# Reading a nanobody interface on a DUF2188 domain

The target is a DUF2188 domain-containing protein from Erythrobacteraceae, possibly just one domain of it, and the binder is a 125-residue nanobody (VHH).

Target sequence: MHQYCLVTRDAGGKQVAEIEFECLSIAGALDKAKTRLRGSKAELYEDGRPVCSMELVAHTGAWLIGSP

Starting nanobody: QVQLQESGGGLVQAGGSLRLSCAASGHTSSIYAIGWFRQAPGKEREFVGAIVLSSGSTSYADSVKDRFTISRDNAKNTVYLEMNNLKPEDTAVYYCAALPFPSERLARIRFYGYWGQGTQVTVSS

Modelled complex:
């Protein structure tokens, strides 16, 4: 089990939320993160270390996953 | 990639003072806050206090409030823990740790992903 924190931001870069959850793997964590995304940008942390970034693709509802 | 190194630990008599240092290197611009934690033998690692590097804002555990002070020297990438009126119960290994994202929950140990190796503080009676 790893502790994940999803840090979300609006388009202006203002932090909107920090959301904790636990998962066995990053694959499961990405699935959980998708249901918890707010704003338009996010970073995912595993045990306090950055794992990836996420950005909402305008007008699609889809999120692009990038490097941290 | 943040590396932290504590220093300044040692043996001190009860009522005495000691200052610990936490030197940060690597991607230090990614650090939001530095926290101090301690672990006595047979106990869980516990929060001591933290400082937000951009603002200098500090937070302390109730057990050390009024006796311990955290300060920073951003030019040296170093955070200090100044410990006064030390008691035998303060005996522990002291760790500094880095929090890489903004949060008001500075005591949340699981938010800290980068840790030093620790420095021993022993307070004798």
């Amino acid at each position: 089990m790893h502790q994940y924190c999803l840090v979300t931001r609006d388009a202006g870069g203002k932090q909107v939320a920090e959301i904790e959850f636990e998962c066995l793997s990053i694959a499961g964590a990405l699935d959980k993160a998708k249901t918890r995304l707010r704003g338009s940008k996010a970073e995912l942390y595993e045990d306090g270390r950055p794992v990836c970034s996420m950005e909402l693709v305008a007008h699609t509802g889809a999120w692009l996953i990038g490097s941290p | 990639q943040v590396q932290l190194q504590e220093s300044g630990g040692g043996l001190v008599q009860a009522g005495g003072s000691l200052r610990l240092s936490c030197a940060a290197s690597g991607h230090t611009s990614s650090i939001y806050a530095i926290g101090w934690f301690r672990q006595a033998p047979g106990k869980e690692r516990e929060f001591v206090g933290a400082i937000v590097l951009s603002s200098g804002s500090t937070s302390y555990a109730d057990s050390v409030k009024d006796r311990f002070t955290i300060s920073r020297d951003n030019a040296k990438n170093t955070v200090y823990l100044e410990m006064n009126n030390l008691k035998p119960e303060d005996t522990a290994v002291y760790y500094c740790a880095a929090l890489p994202f903004p949060s008001e929950r500075l005591a949340r140990i699981r938010f800290y992903g980068y840790w030093g190796q620790g420095t021993q503080v022993t307070v004798s009676s």

The site lies mostly on strands of the target. Cys5, Val7 and Tyr45 form a largely nonpolar patch, with Gln3 and the acidic Glu18, Glu20 and Glu22 to one side. Gln15 sits in a loop, and another loop carries Asp47 and Gly48 into a strand bearing Arg49 and Pro50.

The nanobody meets this surface with CDR3, its third hypervariable loop. Numbering runs sequentially along each chain and follows no antibody scheme; every residue numbered 100 or above belongs to the binder. All structures and binding outcomes here are computed, and none is measured. Each mutant is built from the best design so far and compared with it.

## Mutant 1: Y112F

Y112F removes the hydroxyl from the binder's Tyr112, which only grazes the target's Asp47 and Gly48. The calculation neither favors nor disfavors the change, so the starting design stays.

Phe112 remains just as peripheral, while the binder's Pro100 picks up a contact with the target's Gly48. The hydroxyl seems to contribute little, as expected for a group with no hydrogen-bonding partner on the target.

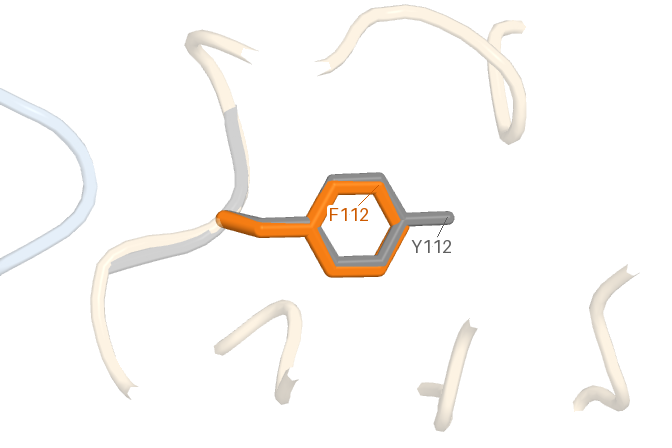
Y112F in close-up, with the old side chain gray and the new one orange; target residues, blue in these views, are too distant to be drawn here. Only one of the repeated predictions is pictured each time, with dashes for its possible hydrogen bonds; the text follows the consensus of the predictions, so the two can differ.

## Mutant 2: G113Q

The binder's Gly113 hydrogen-bonds through its backbone to the backbone of the target's Gly48, and also to Arg49. G113Q gives it a long, polar side chain. This mutant is strongly disfavored by the calculation and is dropped.

No reliable bound arrangement emerges, so there are no new contacts to read. Glycine lets a main chain approach closely and adopt angles that other residues resist, and glutamine probably either crowds the target's loop or distorts CDR3.

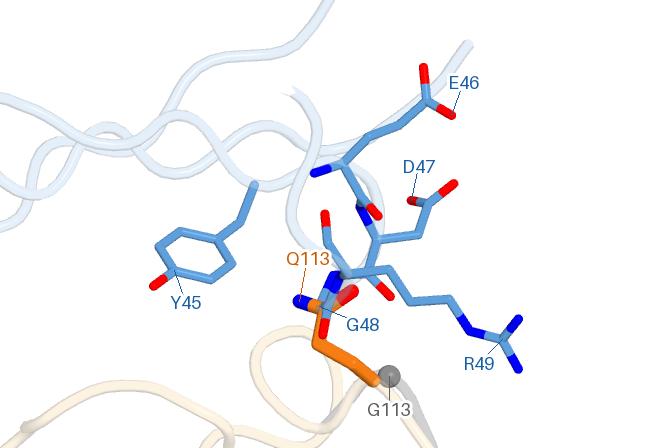
G113Q laid onto the earlier design's pose, with the target's Tyr45, Glu46, Asp47, Gly48 and Arg49.

## Mutant 3: P100L

P100L replaces the binder's Pro100, which rests against the target's Tyr45. The calculation favors this mutant, and it becomes the best design so far.

Leu100 lies against the target's Pro50 instead, and the binder's Gly113 loses its backbone hydrogen bond to Gly48, so that bond appears dispensable. Leucine reaches farther than proline and frees the backbone from the ring, either of which could help it settle on this nonpolar edge of the site.

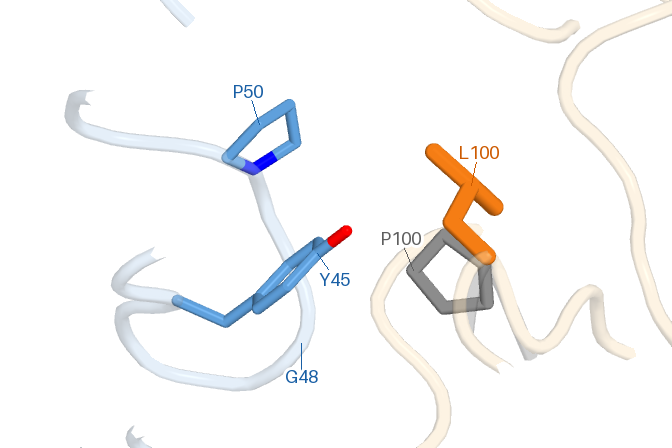
P100L beside the target's Tyr45, Gly48 and Pro50.

## Mutant 4: F101W and R110K

The binder's Phe101 covers the target's Cys5, Val7 and Tyr45, while its Arg110 leans on Gln3 and forms a salt bridge with Glu22. F101W enlarges the aromatic ring, and R110K swaps one positive group for another. The pair is favored by the calculation, and both mutations are carried forward.

Trp101 keeps the old contacts, extends to the target's Glu18 and Gly48, and hydrogen-bonds to Glu18. Lys110 does what the arginine did, and the binder's Phe111 comes off Cys5. The indole is an attractive explanation, since it offers more surface and an NH donor, but this mutant alone cannot separate the two changes.

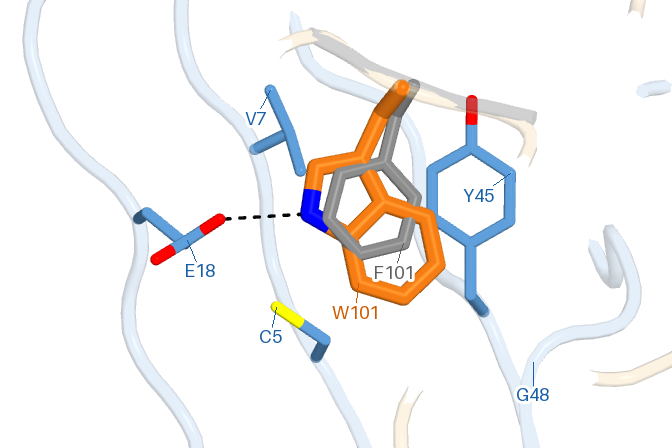
F101W among the target's Cys5, Val7, Glu18, Tyr45 and Gly48.

## Mutant 5: R105N and G113A

R105N neutralizes the binder's Arg105, which forms salt bridges with the target's Glu18 and Glu20. G113A adds a methyl group to Gly113, whose backbone still bonds to the target's Arg49. Together they are heavily disfavored, and neither is kept.

Asn105 only brushes Glu18, and Ala113 presses against Gly48, with the Arg49 bond gone. Elsewhere in the binder, Leu100 leaves Pro50 and Phe111 returns to Cys5. Losing charge pairing and crowding the close backbone approach are both plausible costs, though their shares are unknown.

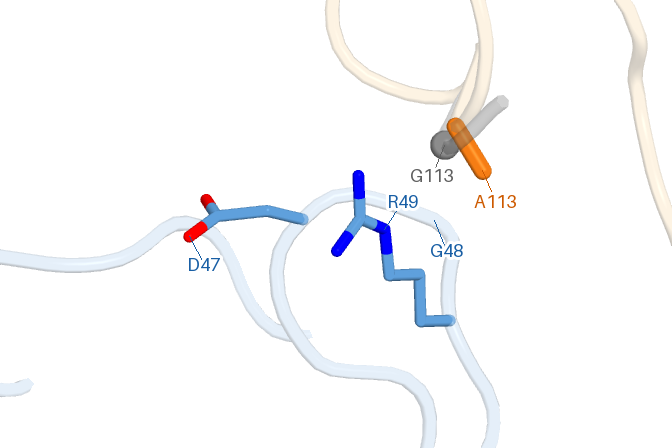
G113A next to the target's Asp47, Gly48 and Arg49.

## Mutant 6: L100V and R108L

L100V shortens the binder's Leu100, which touches the target's Pro50, and R108L removes the salt bridge from Arg108 to the target's Glu20. The calculation finds little to choose between this mutant and the best design so far, which stays in place.

Val100 sits against Tyr45, and Leu108 finds no lasting partner. The binder's Arg105 gains a hydrogen bond to the backbone of Glu18, and Phe111 regains Cys5. Unless the mutations offset each other, a smaller hydrophobic residue is acceptable at 100 and the Arg108 bridge is expendable, perhaps because Arg105 still serves the same glutamate.

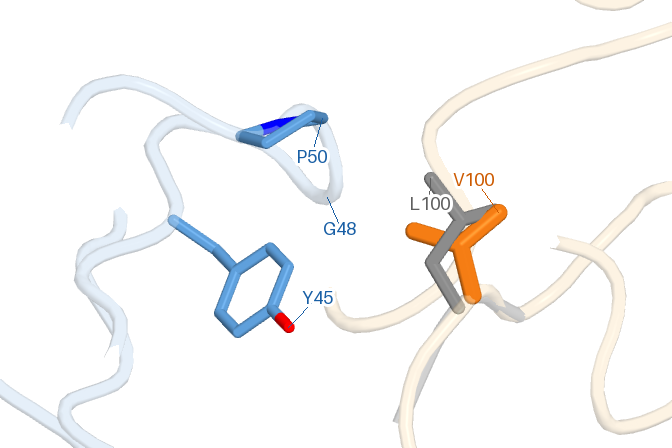
L100V with the target's Tyr45, Gly48 and Pro50.

## Mutant 7: P102K and R105K

The binder's Pro102 makes a backbone hydrogen bond to the target's Gln15, and its Arg105 spans Glu18 and Glu20. P102K and R105K put lysine at both positions. This combination is favored by the calculation and takes over as the best design so far.

Lys102 preserves the Gln15 bond, and Lys105 pairs with Glu20 alone. The binder's Phe111 shifts from Glu18 to Gln3, Leu100 loses Pro50, and Lys110 gives up its bridge to Glu22. These contacts do not explain the gain. Extra positive charge near an acidic surface may help, as may a loop relieved of a proline, but neither mutation can be credited individually.

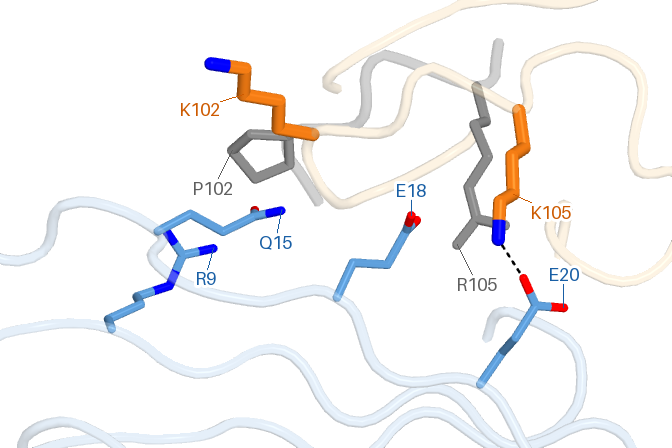
P102K and R105K with the target's Arg9, Gln15, Glu18 and Glu20.

## Mutant 8: W101F

W101F restores phenylalanine where the binder's Trp101 contacts the target's Cys5, Val7, Glu18, Tyr45 and Gly48 and hydrogen-bonds to Glu18. The calculation disfavors the reversion, so tryptophan stays.

Phe101 still covers the nonpolar patch and touches Glu18, but it loses Gly48 and cannot make the hydrogen bond. The binder's Phe111 also slips off Gln3. Because this is a single mutation, it isolates a predicted advantage for tryptophan, most likely from its broader ring and its NH.

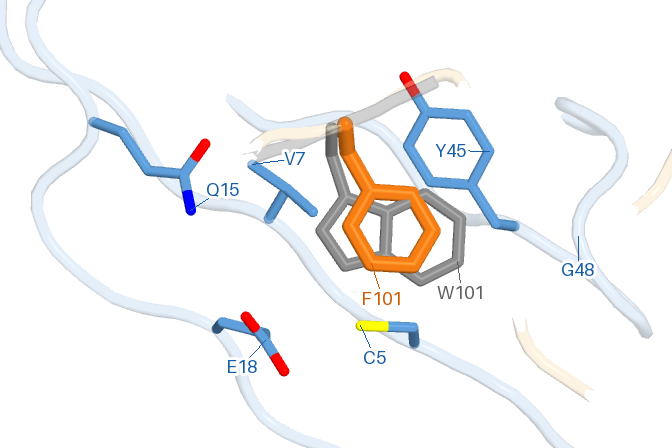
W101F amid the target's Cys5, Val7, Gln15, Glu18, Tyr45 and Gly48.

## Mutant 9: S103D and F111K

The binder's Ser103 hydrogen-bonds to the target's Glu18, and its Phe111 lies against Gln3 and Glu20. S103D introduces a negative charge and F111K a positive one. The result is disfavored by the calculation, and both are discarded.

Asp103 sits close to the like charges of Glu18 and Glu20. Lys111 forms salt bridges with both glutamates, but the binder's Lys105 loses its own bridge to Glu20, and Lys110 leaves Gln3. Repulsion is a likely cost, and the new lysine may merely displace an existing partner while sacrificing an aromatic surface.

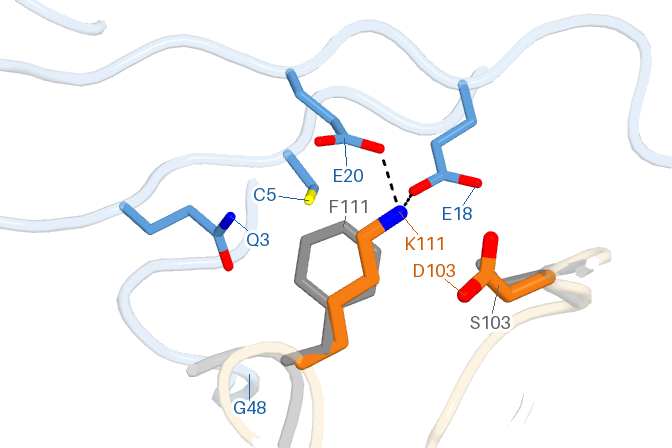
F111K and S103D with the target's Gln3, Cys5, Glu18, Glu20 and Gly48.

## Mutant 10: W101L and K110N

W101L puts an aliphatic side chain in place of the binder's Trp101, which spans the nonpolar patch and bonds to the target's Glu18. K110N removes the charge from Lys110, which touches the target's Gln3. The calculation disfavors this mutant by a wide margin, and it is set aside.

Leu101 retains Cys5, Val7 and Tyr45 but reaches neither Glu18 nor Gly48, while Asn110 stays on Gln3. The binder's Lys102 loses its bond to Gln15, Phe111 moves from Gln3 to Cys5 and Glu18, and Lys105 gains a bridge to Glu18. The loop seems to rearrange around an underfilled patch, although the lost charge may also contribute.

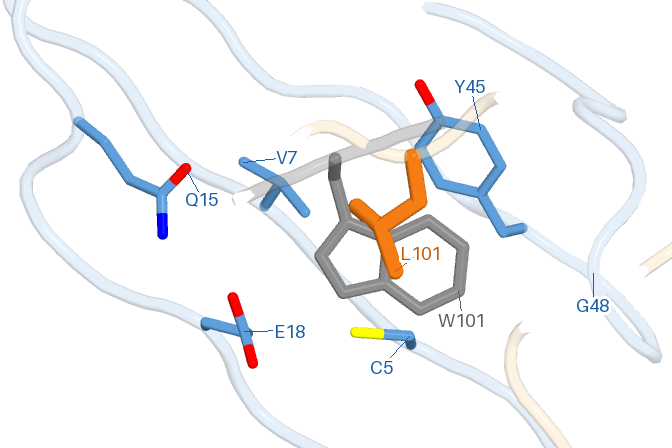
W101L with the target's Cys5, Val7, Gln15, Glu18, Tyr45 and Gly48.

## Mutant 11: W101R and K105N

W101R places a charge where the binder's Trp101 covers the target's Cys5, Val7 and Tyr45, and K105N replaces the lysine paired with the target's Glu20. This pair is sharply disfavored and goes no further.

The model cannot place the nanobody with any certainty. A guanidinium group is costly to bury against nonpolar residues, and asparagine cannot sustain a salt bridge, so either change could be responsible.

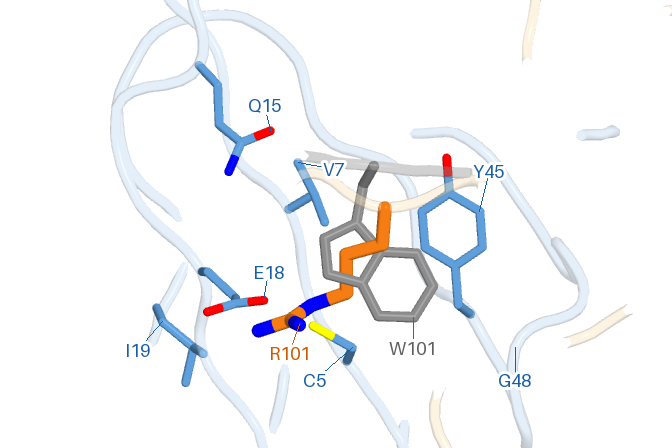
W101R laid onto the earlier design's pose, with the target's Cys5, Val7, Gln15, Glu18, Ile19, Tyr45 and Gly48.

## Mutant 12: W101F and K105R

W101F and K105R return two binder positions to their starting residues, replacing the tryptophan that links the nonpolar patch to the target's Glu18 and the lysine that pairs with Glu20. Disfavored by the calculation, the mutant leaves the best design so far unchanged.

Phe101 touches only Cys5, Val7 and Tyr45, while Arg105 bridges both glutamates. The binder's Leu100 recovers Pro50 and Lys110 recovers Glu22, though Phe111 loses Gln3. The outcome resembles that of W101F alone, suggesting that extra salt bridges do not make up for the indole.

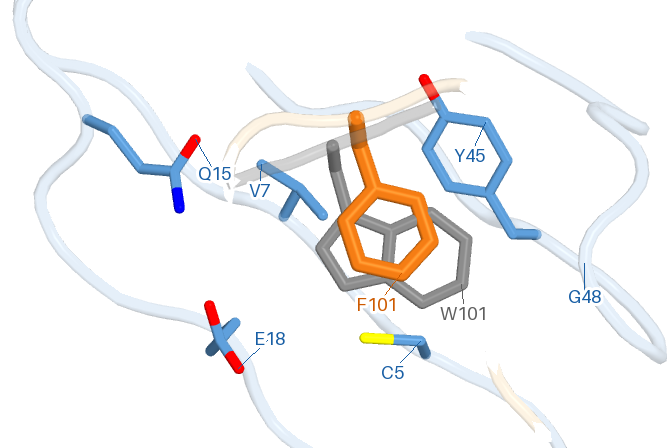
W101F shown with the target's Cys5, Val7, Gln15, Glu18, Tyr45 and Gly48.

## Mutant 13: G113F and Y114H

The binder's Gly113 bonds through its backbone to the target's Arg49, and its Tyr114 lies along Arg49 and Pro50. G113F adds a bulky ring, and Y114H substitutes a smaller, more polar one. The calculation strongly disfavors them, and neither is retained.

The predicted complex is too uncertain to interpret. Phenylalanine at 113 probably does not fit, in line with the glutamine result, and that leaves the effect of histidine unresolved.

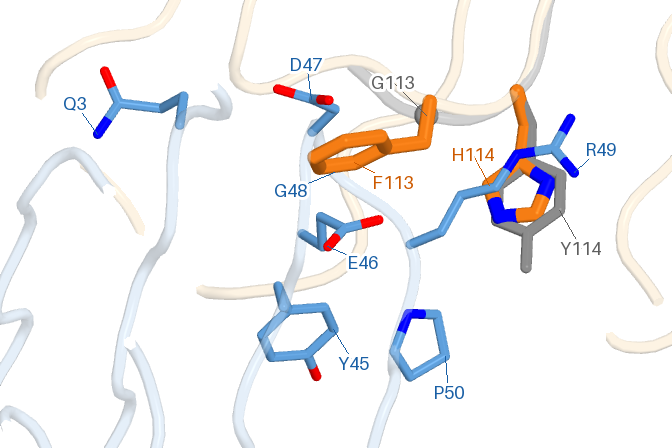
G113F and Y114H laid onto the earlier design's pose, with the target's Gln3, Tyr45, Glu46, Asp47, Gly48, Arg49 and Pro50.

## Mutant 14: L100D

In the best design so far, the binder's Leu100 rests against the target's Tyr45. L100D exchanges it for a carboxylate of similar size. This single mutation is heavily disfavored by the calculation, so leucine remains.

No well-defined docking survives. Proline, valine and leucine have all been accommodated here, so the position appears to need nonpolar character. Aspartate would have to shed water beside Tyr45 and Pro50 with little in return.

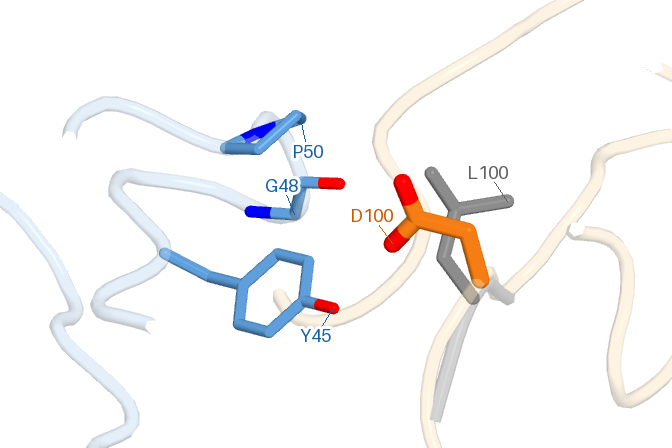
L100D laid onto the earlier design's pose, with the target's Tyr45, Gly48 and Pro50.

## Mutant 15: G113F and Y114I

G113F again replaces the binder glycine that bonds to the target's Arg49, now with Y114I replacing the tyrosine against Arg49 and Pro50. The calculation comes down heavily against this mutant, and it is dropped.

The binding geometry is again unresolved. With histidine and isoleucine giving similar outcomes, the shared Phe113 is the simplest suspect, although both mutants also lose the tyrosine.

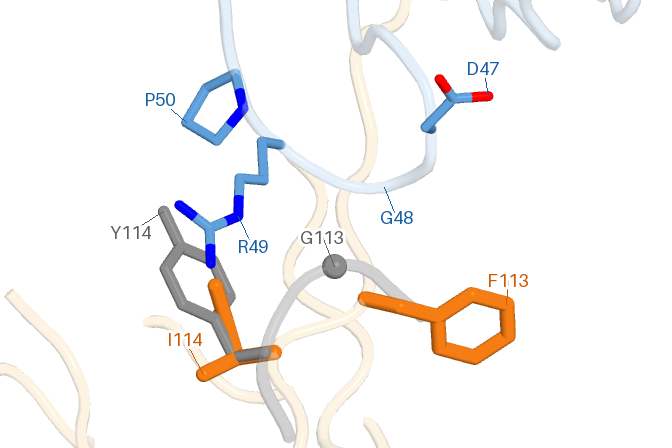
G113F and Y114I laid onto the earlier design's pose, with the target's Asp47, Gly48, Arg49 and Pro50.

## Mutant 16: S103N and Y114D

S103N enlarges the binder's Ser103, the hydrogen-bond partner of the target's Glu18. Y114D swaps the ring lying on the target's Arg49 and Pro50 for a short acidic group. The two are strongly disfavored, and neither is adopted.

The model offers no trustworthy placement. Aspartate might in principle pair with Arg49, but it cannot supply tyrosine's flat surface. Since Gly113 is intact, this hints that Tyr114 matters in itself, though asparagine could also fit poorly at 103.

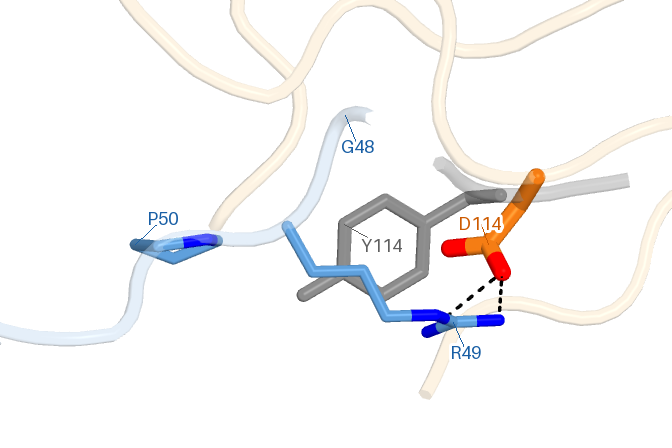
Y114D near the target's Gly48, Arg49 and Pro50.

## Mutant 17: K102G and Y112L

K102G strips the side chain from the binder's Lys102, whose backbone bonds to the target's Gln15. Y112L replaces the tyrosine that skims the target's Asp47 and Gly48. The calculation disfavors this mutant by a large margin, and it is not kept.

No dependable complex is predicted, and the earlier contacts hardly explain why. Glycine may make the loop too flexible, or the ring at 112 may support the shape of CDR3, which would fit the tolerance of phenylalanine there.

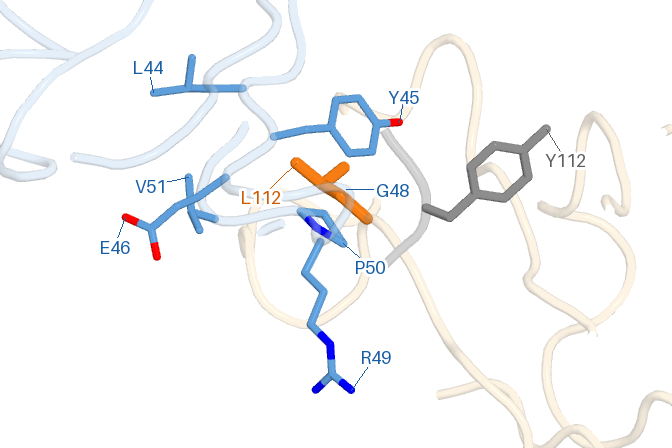
Y112L laid onto the earlier design's pose, with the target's Leu44, Tyr45, Glu46, Gly48, Arg49, Pro50 and Val51.

## The final design

The overall best is mutant 7, carrying P100L, F101W, P102K, R105K and R110K. The calculation strongly favors it over the starting nanobody and predicts its interface with confidence.

Final sequence: QVQLQESGGGLVQAGGSLRLSCAASGHTSSIYAIGWFRQAPGKEREFVGAIVLSSGSTSYADSVKDRFTISRDNAKNTVYLEMNNLKPEDTAVYYCAALLWKSEKLARIKFYGYWGQGTQVTVSS

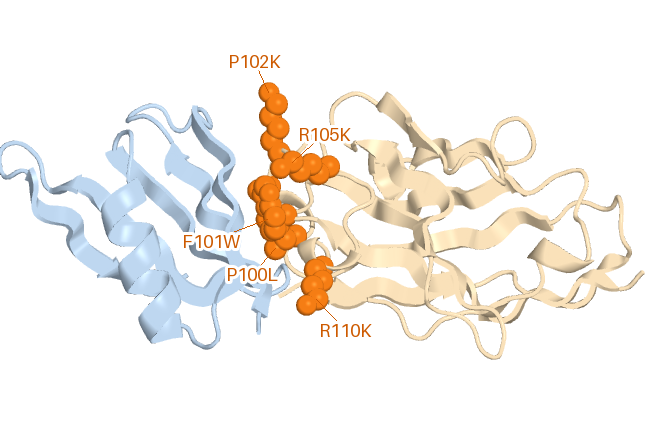
The whole final complex, with the target pale blue, the binder pale orange and the side chains that differ from the start as orange spheres.

## What this target wants from a binder

The predictions favor a large aromatic residue over the target's Cys5, Val7 and Tyr45. Tryptophan at binder position 101 is the best of those tried, and it also hydrogen-bonds to Glu18. Beside it, position 100 needs a nonpolar side chain, with leucine preferred to proline.

Toward the target's Glu18 and Glu20, the predictions favor hydrogen-bond donors and positive charge: Ser103 and a basic residue at 105, with Arg108 apparently more dispensable. The binder's Lys102 holds Gln15 through its backbone, while Lys110 and Phe111 rest against Gln3. Along the target's Gly48 to Pro50, glycine is favored at 113, and aromatic rings at 112 and 114 are worth keeping, though the evidence for those rings is less direct.

The changes to avoid, by these predictions, are a side chain at 113, a charge on the nonpolar patch, a smaller residue at 101 and an acidic group facing the glutamates. Added salt bridges alone are a poor guide to predicted binding on this surface.